The target was a BrnT family toxin from Curvibacter.

Target sequence: MVELEYDLLKNEANIRDRGLSYEWVRQFDFESSLIWQDTRQHYSEARYIALGLIGSRAHVVVYAETDRGIRVISFRKANHREQRRYEQETQSRNG

Starting nanobody, numbered sequentially along the chain: QVQLVESGGGLVQAGGSLRLSCAASGYTLSDYDVGWFRQAPGKEREGVAAMWADDDFPLYADSVKGRFTISRDKGKNTVYLQMDSLKPEDTATYYCAANGELPGGTTYSHWGQGTQVTVSS

Structure prediction before any mutation:
């Protein structure tokens, strides 16, 4: 089982601002997600962006890999463009 | 005005059960993602369970999975949290939240005032 780590204060803020708990990332479907490395800045550790599903709804997880799993850096619902991208990209792979 | 009212909290012995209800007025709750959250004294608020609006997909924190069940009754405009096999660690104020979006993608949340659950050993 992949272990999940996150900052407790960031999680509380995400709950307050978005109604989303980082705990929900345990149910995120990484296997079917679109993943790429986050190159927006030069980070001290590699960071990844995953666009994937919880249920039928697309979400975006930014994370770093740990020895035993992942550390969640941010977590939100996908916007309309990202939802369309996910649908288009995964339809092509299944086609 | 949108209001959420939690009920069903109380004092219960470890191993017991409670059912929390979250009734909405001023809007149709089935149009919203809903969630149950809890906060014990001195701790951060944490997610317990959630359900998406469109597909009723349930989500649970690992600490409650298999013991708690979230459900929705569209006819009664109410969301429930069935809590079985309660433990002292479940003692907290439980909050219901409904999460929506404004045009343009900005999110907003409506929160209830909370209901106390106390589990004695």
């Amino acid at each position: 089982m992949v272990e999940l780590e996150y900052d407790l204060l960031k999680n509380e803020a995400n709950i307050r601002d978005r109604g989303l708990s980082y705990e929900w990332v345990r149910q995120f479907d990484f296997e079917s997600s679109l993943i790429w490395q986050d190159t927006r800045q030069h980070y001290s550790e590699a960071r990844y962006i995953a666009l994937g599903l919880i249920g039928s709804r697309a979400h975006v997880v930014v994370y770093a890999e740990t020895d035993r799993g992942i550390r969640v850096i941010s977590f939100r619902k996908a916007n309309h463009r990202e939802q369309r991208r996910y649908e288009q990209e995964t339809q092509s792979r299944n086609g | 005005q949108v209001q959420l009212v939690e009920s069903g909290g109380g004092l219960v012995q470890a191993g017991g059960s409670l059912r929390l209800s979250c009734a909405a007025s001023g809007y149709t709750l089935s149009d919203y993602d809903v969630g149950w959250f809890r906060q014990a004294p001195g701790k951060e608020r944490e997610g317990v369970a959630a359900m998406w609006a469109d597909d009723d997909f349930p989500l649970y924190a690992d600490s409650v999975k298999g013991r708690f069940t979230i459900s929705r009754d569209k006819g009664k405009n109410t969301v429930y949290l069935q809590m079985d096999s309660l433990k002292p660690e479940d003692t907290a104020t439980y909050y219901c939240a409904a999460n929506g979006e404004l045009p343009g993608g900005t999110t907003y949340s409506h929160w209830g005032q909370g209901t106390q659950v106390t589990v004695s050993s």

All structures were computed, and every effect on binding is a prediction drawn from them, not a measurement.

## Variant 1

The CDR3 edit T107->V improved predicted affinity. Threonine had only grazed target D17 and R18, whereas valine rested against R18. Replacing a hydroxyl with a methyl group probably suited the nonpolar stem of that arginine. Elsewhere, the backbone of binder Y60 gained a hydrogen bond to target Q27, and binder D33 lost its salt bridge to target K77. This variant became the incumbent, the best design so far.

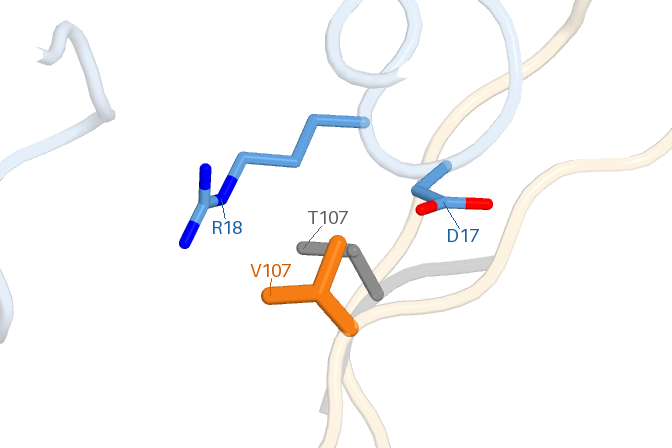
T107->V beside target D17 and R18, with the old side chain gray, the new one orange and target residues blue. Only one of the repeated predictions is pictured each time, with dashes for its possible hydrogen bonds; the text counts only contacts that most of the models share.

## Variant 2

For S109->T in CDR3, predicted affinity went down. The residue's hydrogen bond moved from the backbone of target D17 to that of G19. Binder D33 regained target K77 and binder N99 bonded to the target R18 backbone, so the contacts did not explain the decline. The edit was dropped.

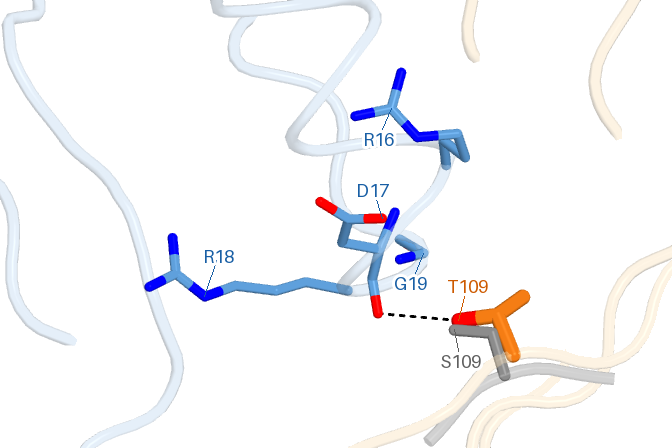
S109->T beside target R16, D17, R18 and G19.

## Variant 3

A variant with F57->W and L59->F in CDR2 was expected to fall far behind the incumbent. Binder F57 had lain against target I54 and G55, and binder L59 against target W24, Q27 and I54. With both enlarged, the binder could not be placed reliably. Crowding of this largely hydrophobic patch was plausible, though neither edit could be blamed alone. Both were discarded.

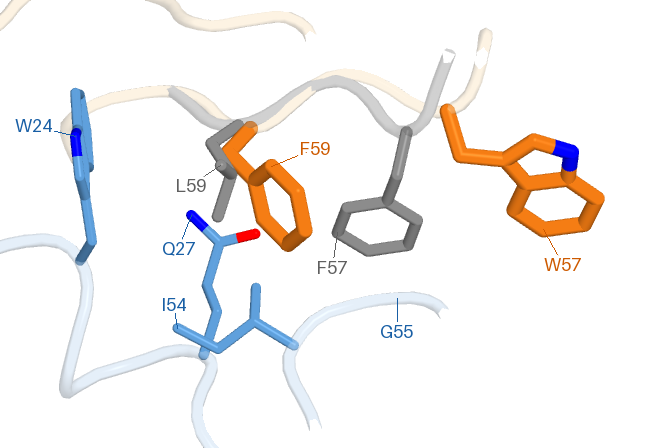
F57->W and L59->F laid onto the earlier design's pose, near target W24, Q27, I54 and G55.

## Variant 4

With G100->F in CDR3, modeled association deteriorated sharply, and the edit was rejected. Neither side chain made lasting contact with the target. Binder N99 and S109 gained hydrogen bonds to the target backbone, while binder Y60 lost its bond to target Q27. These shifts hardly explained so large a decline, but the loop may have needed the flexibility or small size of glycine.

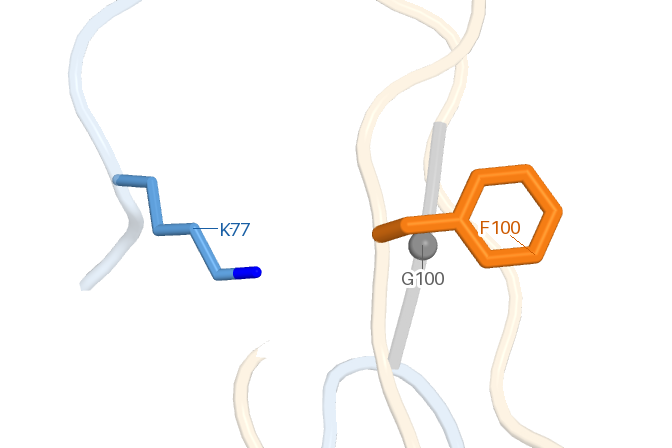
G100->F shown with target K77.

## Variant 5

Introduced into CDR1 of the incumbent, D33->Y greatly loosened predicted binding. Aspartate had formed a salt bridge with target R57, and the tyrosine variant had no dependable bound arrangement. A bulky neutral ring probably fitted poorly where a short acid had met a positive charge. D33 was retained.

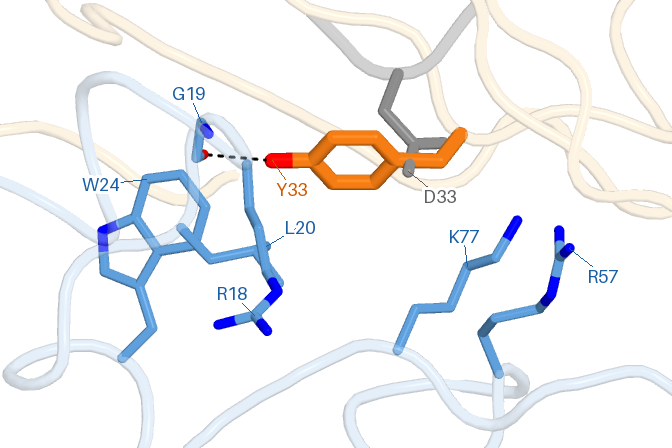
D33->Y among target R18, W24, R57 and K77.

## Variant 6

The CDR2 edits A53->S and P58->W markedly worsened predicted affinity. Binder A53 had made no persistent contact, and P58 had only brushed target Q27, yet the variant's position on the target became uncertain. Losing the proline may have altered a loop whose neighboring residues engaged the target, but the edits were not tested separately. Neither was kept.

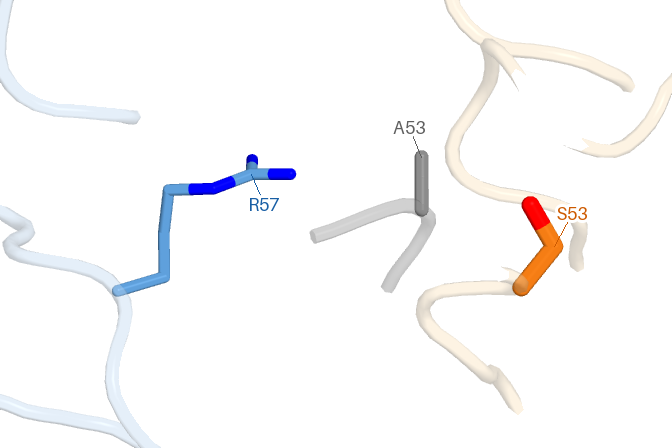
A53->S laid onto the earlier design's pose, near target R57.

## Variant 7

For V34->I in CDR1 with W52->G in CDR2, predicted affinity was far lower. Binder V34 had no regular target contact. W52 had leaned on target L20, I54, R57 and H59 and hydrogen-bonded to the I54 backbone. Glycine removed that entire side chain, and no reliable complex emerged, although the pairing left the cause unresolved. The incumbent stood.

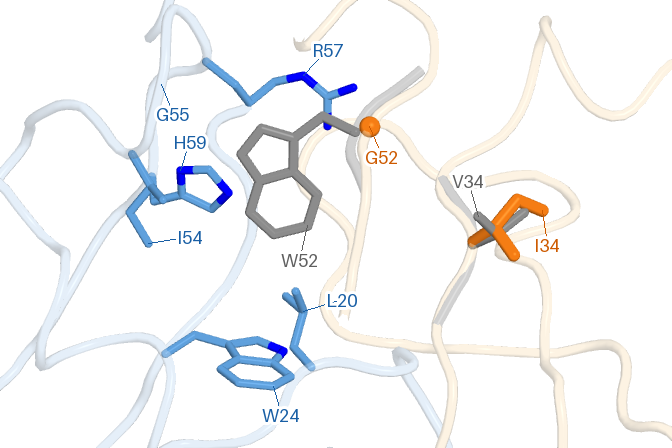
W52->G and V34->I laid onto the earlier design's pose, near target L20, I54, R57 and H59.

## Variant 8

Combining D33->Y with the CDR3 edit E101->W was expected to leave the binder well behind the incumbent. Both edits replaced acids near basic target residues: D33 had paired with R57, and E101 had lightly touched K77. The variant could not be positioned with confidence and was set aside. Because D33->Y alone had done the same, little could be concluded about E101->W.

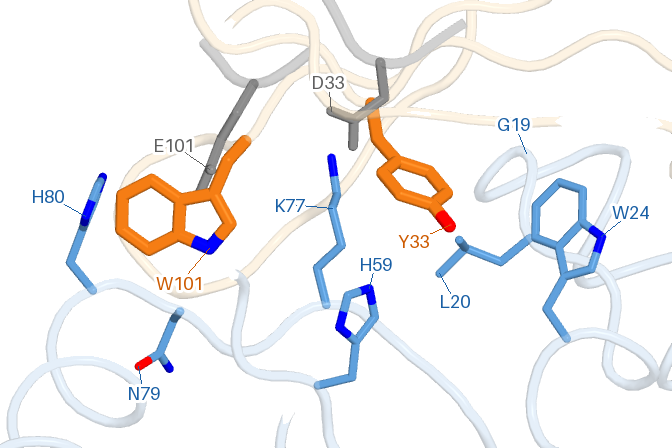
E101->W and D33->Y near target L20, W24, H59 and K77.

## Variant 9

With N99->T and G104->D in CDR3, modeled association improved. Binder N99 had skimmed target R18 and G19, whereas T99 lay against R18 and hydrogen-bonded to its backbone. Threonine offers both a methyl group and a hydroxyl, which could suit these two roles. Position 104 made no sustained contact before or after, but a contribution from it could not be excluded. Both edits entered the incumbent.

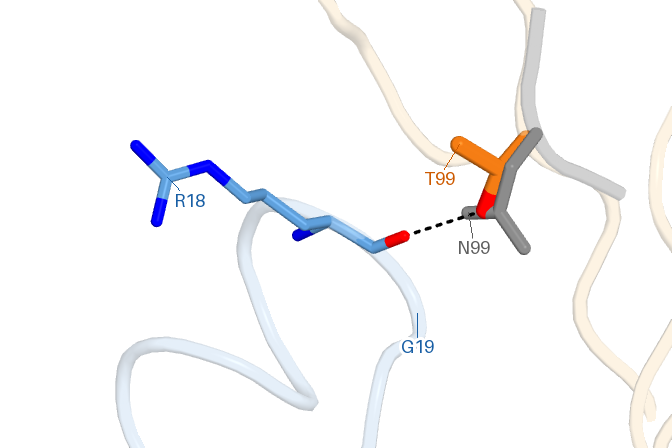
N99->T beside target R18 and G19.

## Variant 10

Built into the incumbent, V107->L weakened predicted binding. Leucine met target R18 just as valine had, so the contacts gave no clear reason. The shorter valine, branched closer to the backbone, may have fitted better or held CDR3 more firmly, and it stayed.

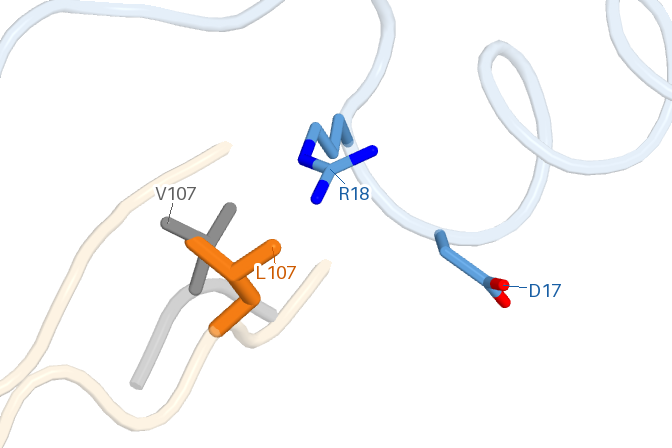
V107->L beside target D17 and R18.

## Variant 11

L59->M together with V107->D substantially worsened predicted affinity. Methionine kept leucine's contacts with target W24, Q27 and I54. Aspartate, despite its complementary charge, made only marginal contact with target R18, consistent with a preference for a nonpolar group there. Binder S109 switched its hydrogen bond from the target D17 backbone to that of R16, binder Y60 lost target Q27, and binder D33 replaced E101 as the partner of target K77. Neither edit was isolated or kept.

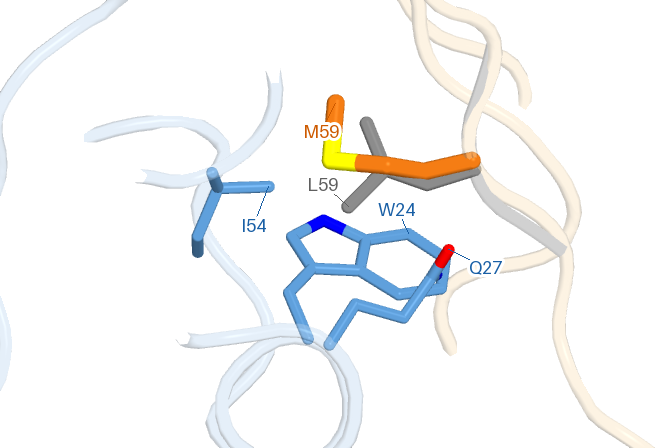
L59->M against target W24, Q27 and I54.

## Variant 12

For W52->G with S109->T, predicted affinity stayed about level. Glycine gave up all of the tryptophan's contacts, while T109 kept serine's hydrogen bond to the target D17 backbone. Binder D33 switched from target R57 to K77, which lost its salt bridge with binder E101. The contacts did not explain this tolerance, but it showed that W52 was not indispensable in every background. The incumbent was unchanged.

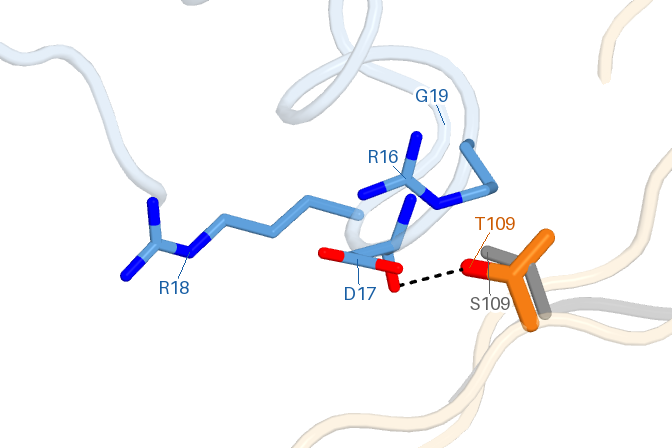
S109->T near target R16, D17, R18 and G19.

## Variant 13

V107->F was predicted to place the binder far behind the incumbent. The ring lay against target K77 instead of R18, suggesting that it was too large for valine's site. Binder D33 gained contact and a salt bridge with K77, binder E101 lost its bridge to that lysine, and binder D55 settled against target S56. The new contacts evidently did not compensate, and V107 remained.

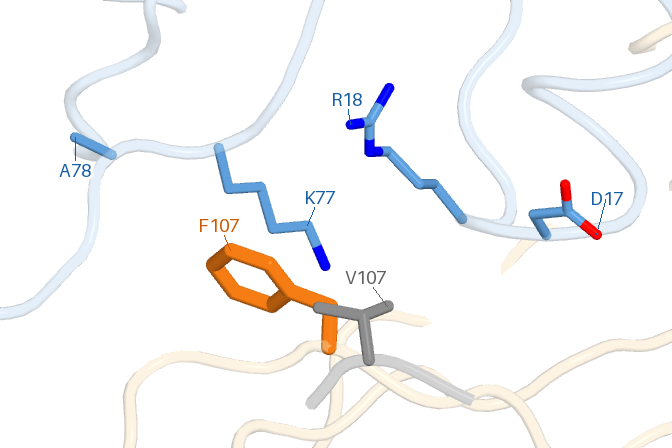
V107->F with target D17, R18, K77 and A78.

## Variant 14

With A50->G and F57->S in CDR2, modeled association deteriorated severely. Position 50 went from resting on target W24 to scarcely reaching it, and serine lost phenylalanine's contacts with target I54 and G55. Binder D33 traded target R57 for K77, and binder E101 lost its salt bridge. Stripping nonpolar surface from the patch probably outweighed the new contacts of binder E44 with target L8 and binder S109 with target G19. The share of each edit was unknown, and both were dropped.

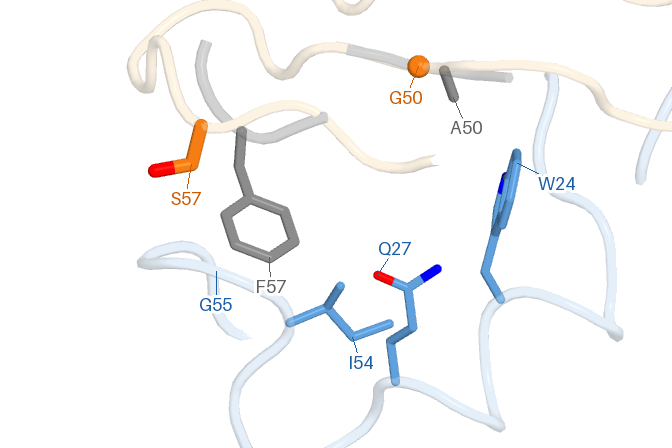
F57->S and A50->G near target W24, Q27, I54 and G55.

## Variant 15

Added to CDR3 of the incumbent, Y108->K and S109->T tightened predicted binding. T109 hydrogen-bonded to the backbones of both target D17 and G19, where serine had reached only D17. K108, like the tyrosine, just grazed D17, although its positive charge may have favored that acidic neighbor. Binder E101 lost its salt bridge with target K77. Since S109->T alone had fared worse in an earlier background, the gain could be assigned only to the pair, which was carried forward.

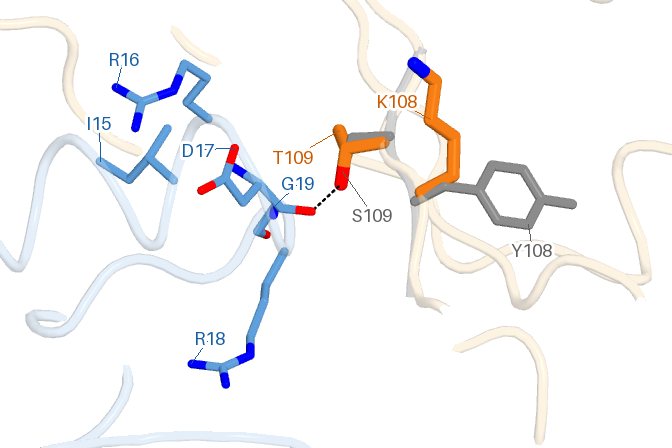
S109->T and Y108->K beside target R16, D17, R18 and G19.

## Variant 16

D54->Q in CDR2 with T99->W in CDR3 strongly reduced predicted affinity. Binder D54 had lain against target R57 and formed salt bridges with R57 and K77, whereas neutral glutamine only brushed R57. W99 preserved the R18 contacts and also reached target G19, but binder T109 lost its bond to G19 and binder W111 lost its hold on target R16. Lost charge pairing, displacement by the large ring, or both could have been responsible. Neither edit was adopted.

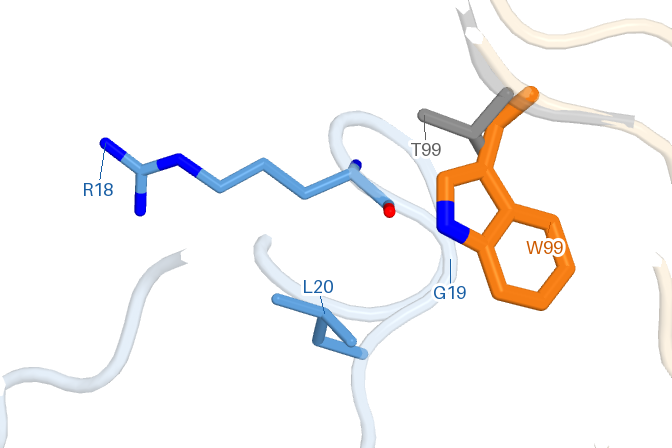
T99->W beside target R18, G19 and L20.

## Final design and target preferences

The best design was variant 15, carrying N99->T, G104->D, T107->V, Y108->K and S109->T, all in CDR3. It was predicted to bind far better than the starting nanobody, with a confidently modeled interface.

Final sequence: QVQLVESGGGLVQAGGSLRLSCAASGYTLSDYDVGWFRQAPGKEREGVAAMWADDDFPLYADSVKGRFTISRDKGKNTVYLQMDSLKPEDTATYYCAATGELPDGTVKTHWGQGTQVTVSS

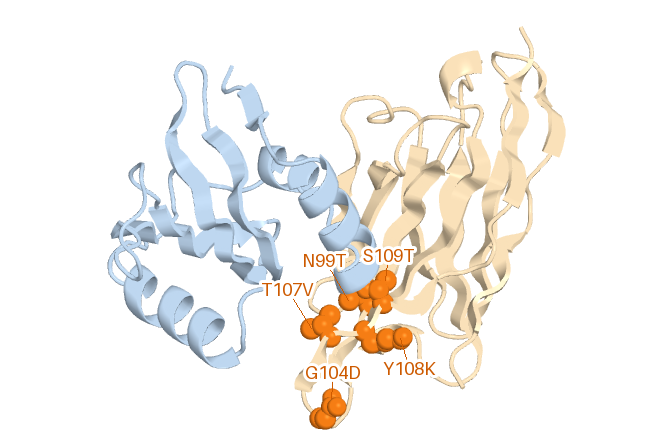
The final complex, with the target pale blue, the binder pale orange and side chains that differ from the start as orange spheres.

The predictions favored keeping nonpolar binder residues A50, F57 and L59 over target W24, Q27, I54 and G55, since paired edits that enlarged or shrank them fared badly. Binder W52 made broad contacts nearby, though its removal was tolerated in one combination. Short acids were favored at binder positions 33 and 54, facing target R57 and K77, with binder D55 hydrogen-bonding to target S56.

Along target I15 to G19, the models favored compact CDR3 side chains: T99 and T109 to hydrogen-bond to the backbone, the latter accompanied by K108, and valine at 107, where it had improved contact with R18. Binder F37 and W111 supplied aromatic contacts with target I15.

The predictions argued against new bulky aromatics at binder positions 33, 100 and 107, and against even leucine at 107. They also cautioned against counting on extra polar contacts, which often appeared in variants predicted to bind worse.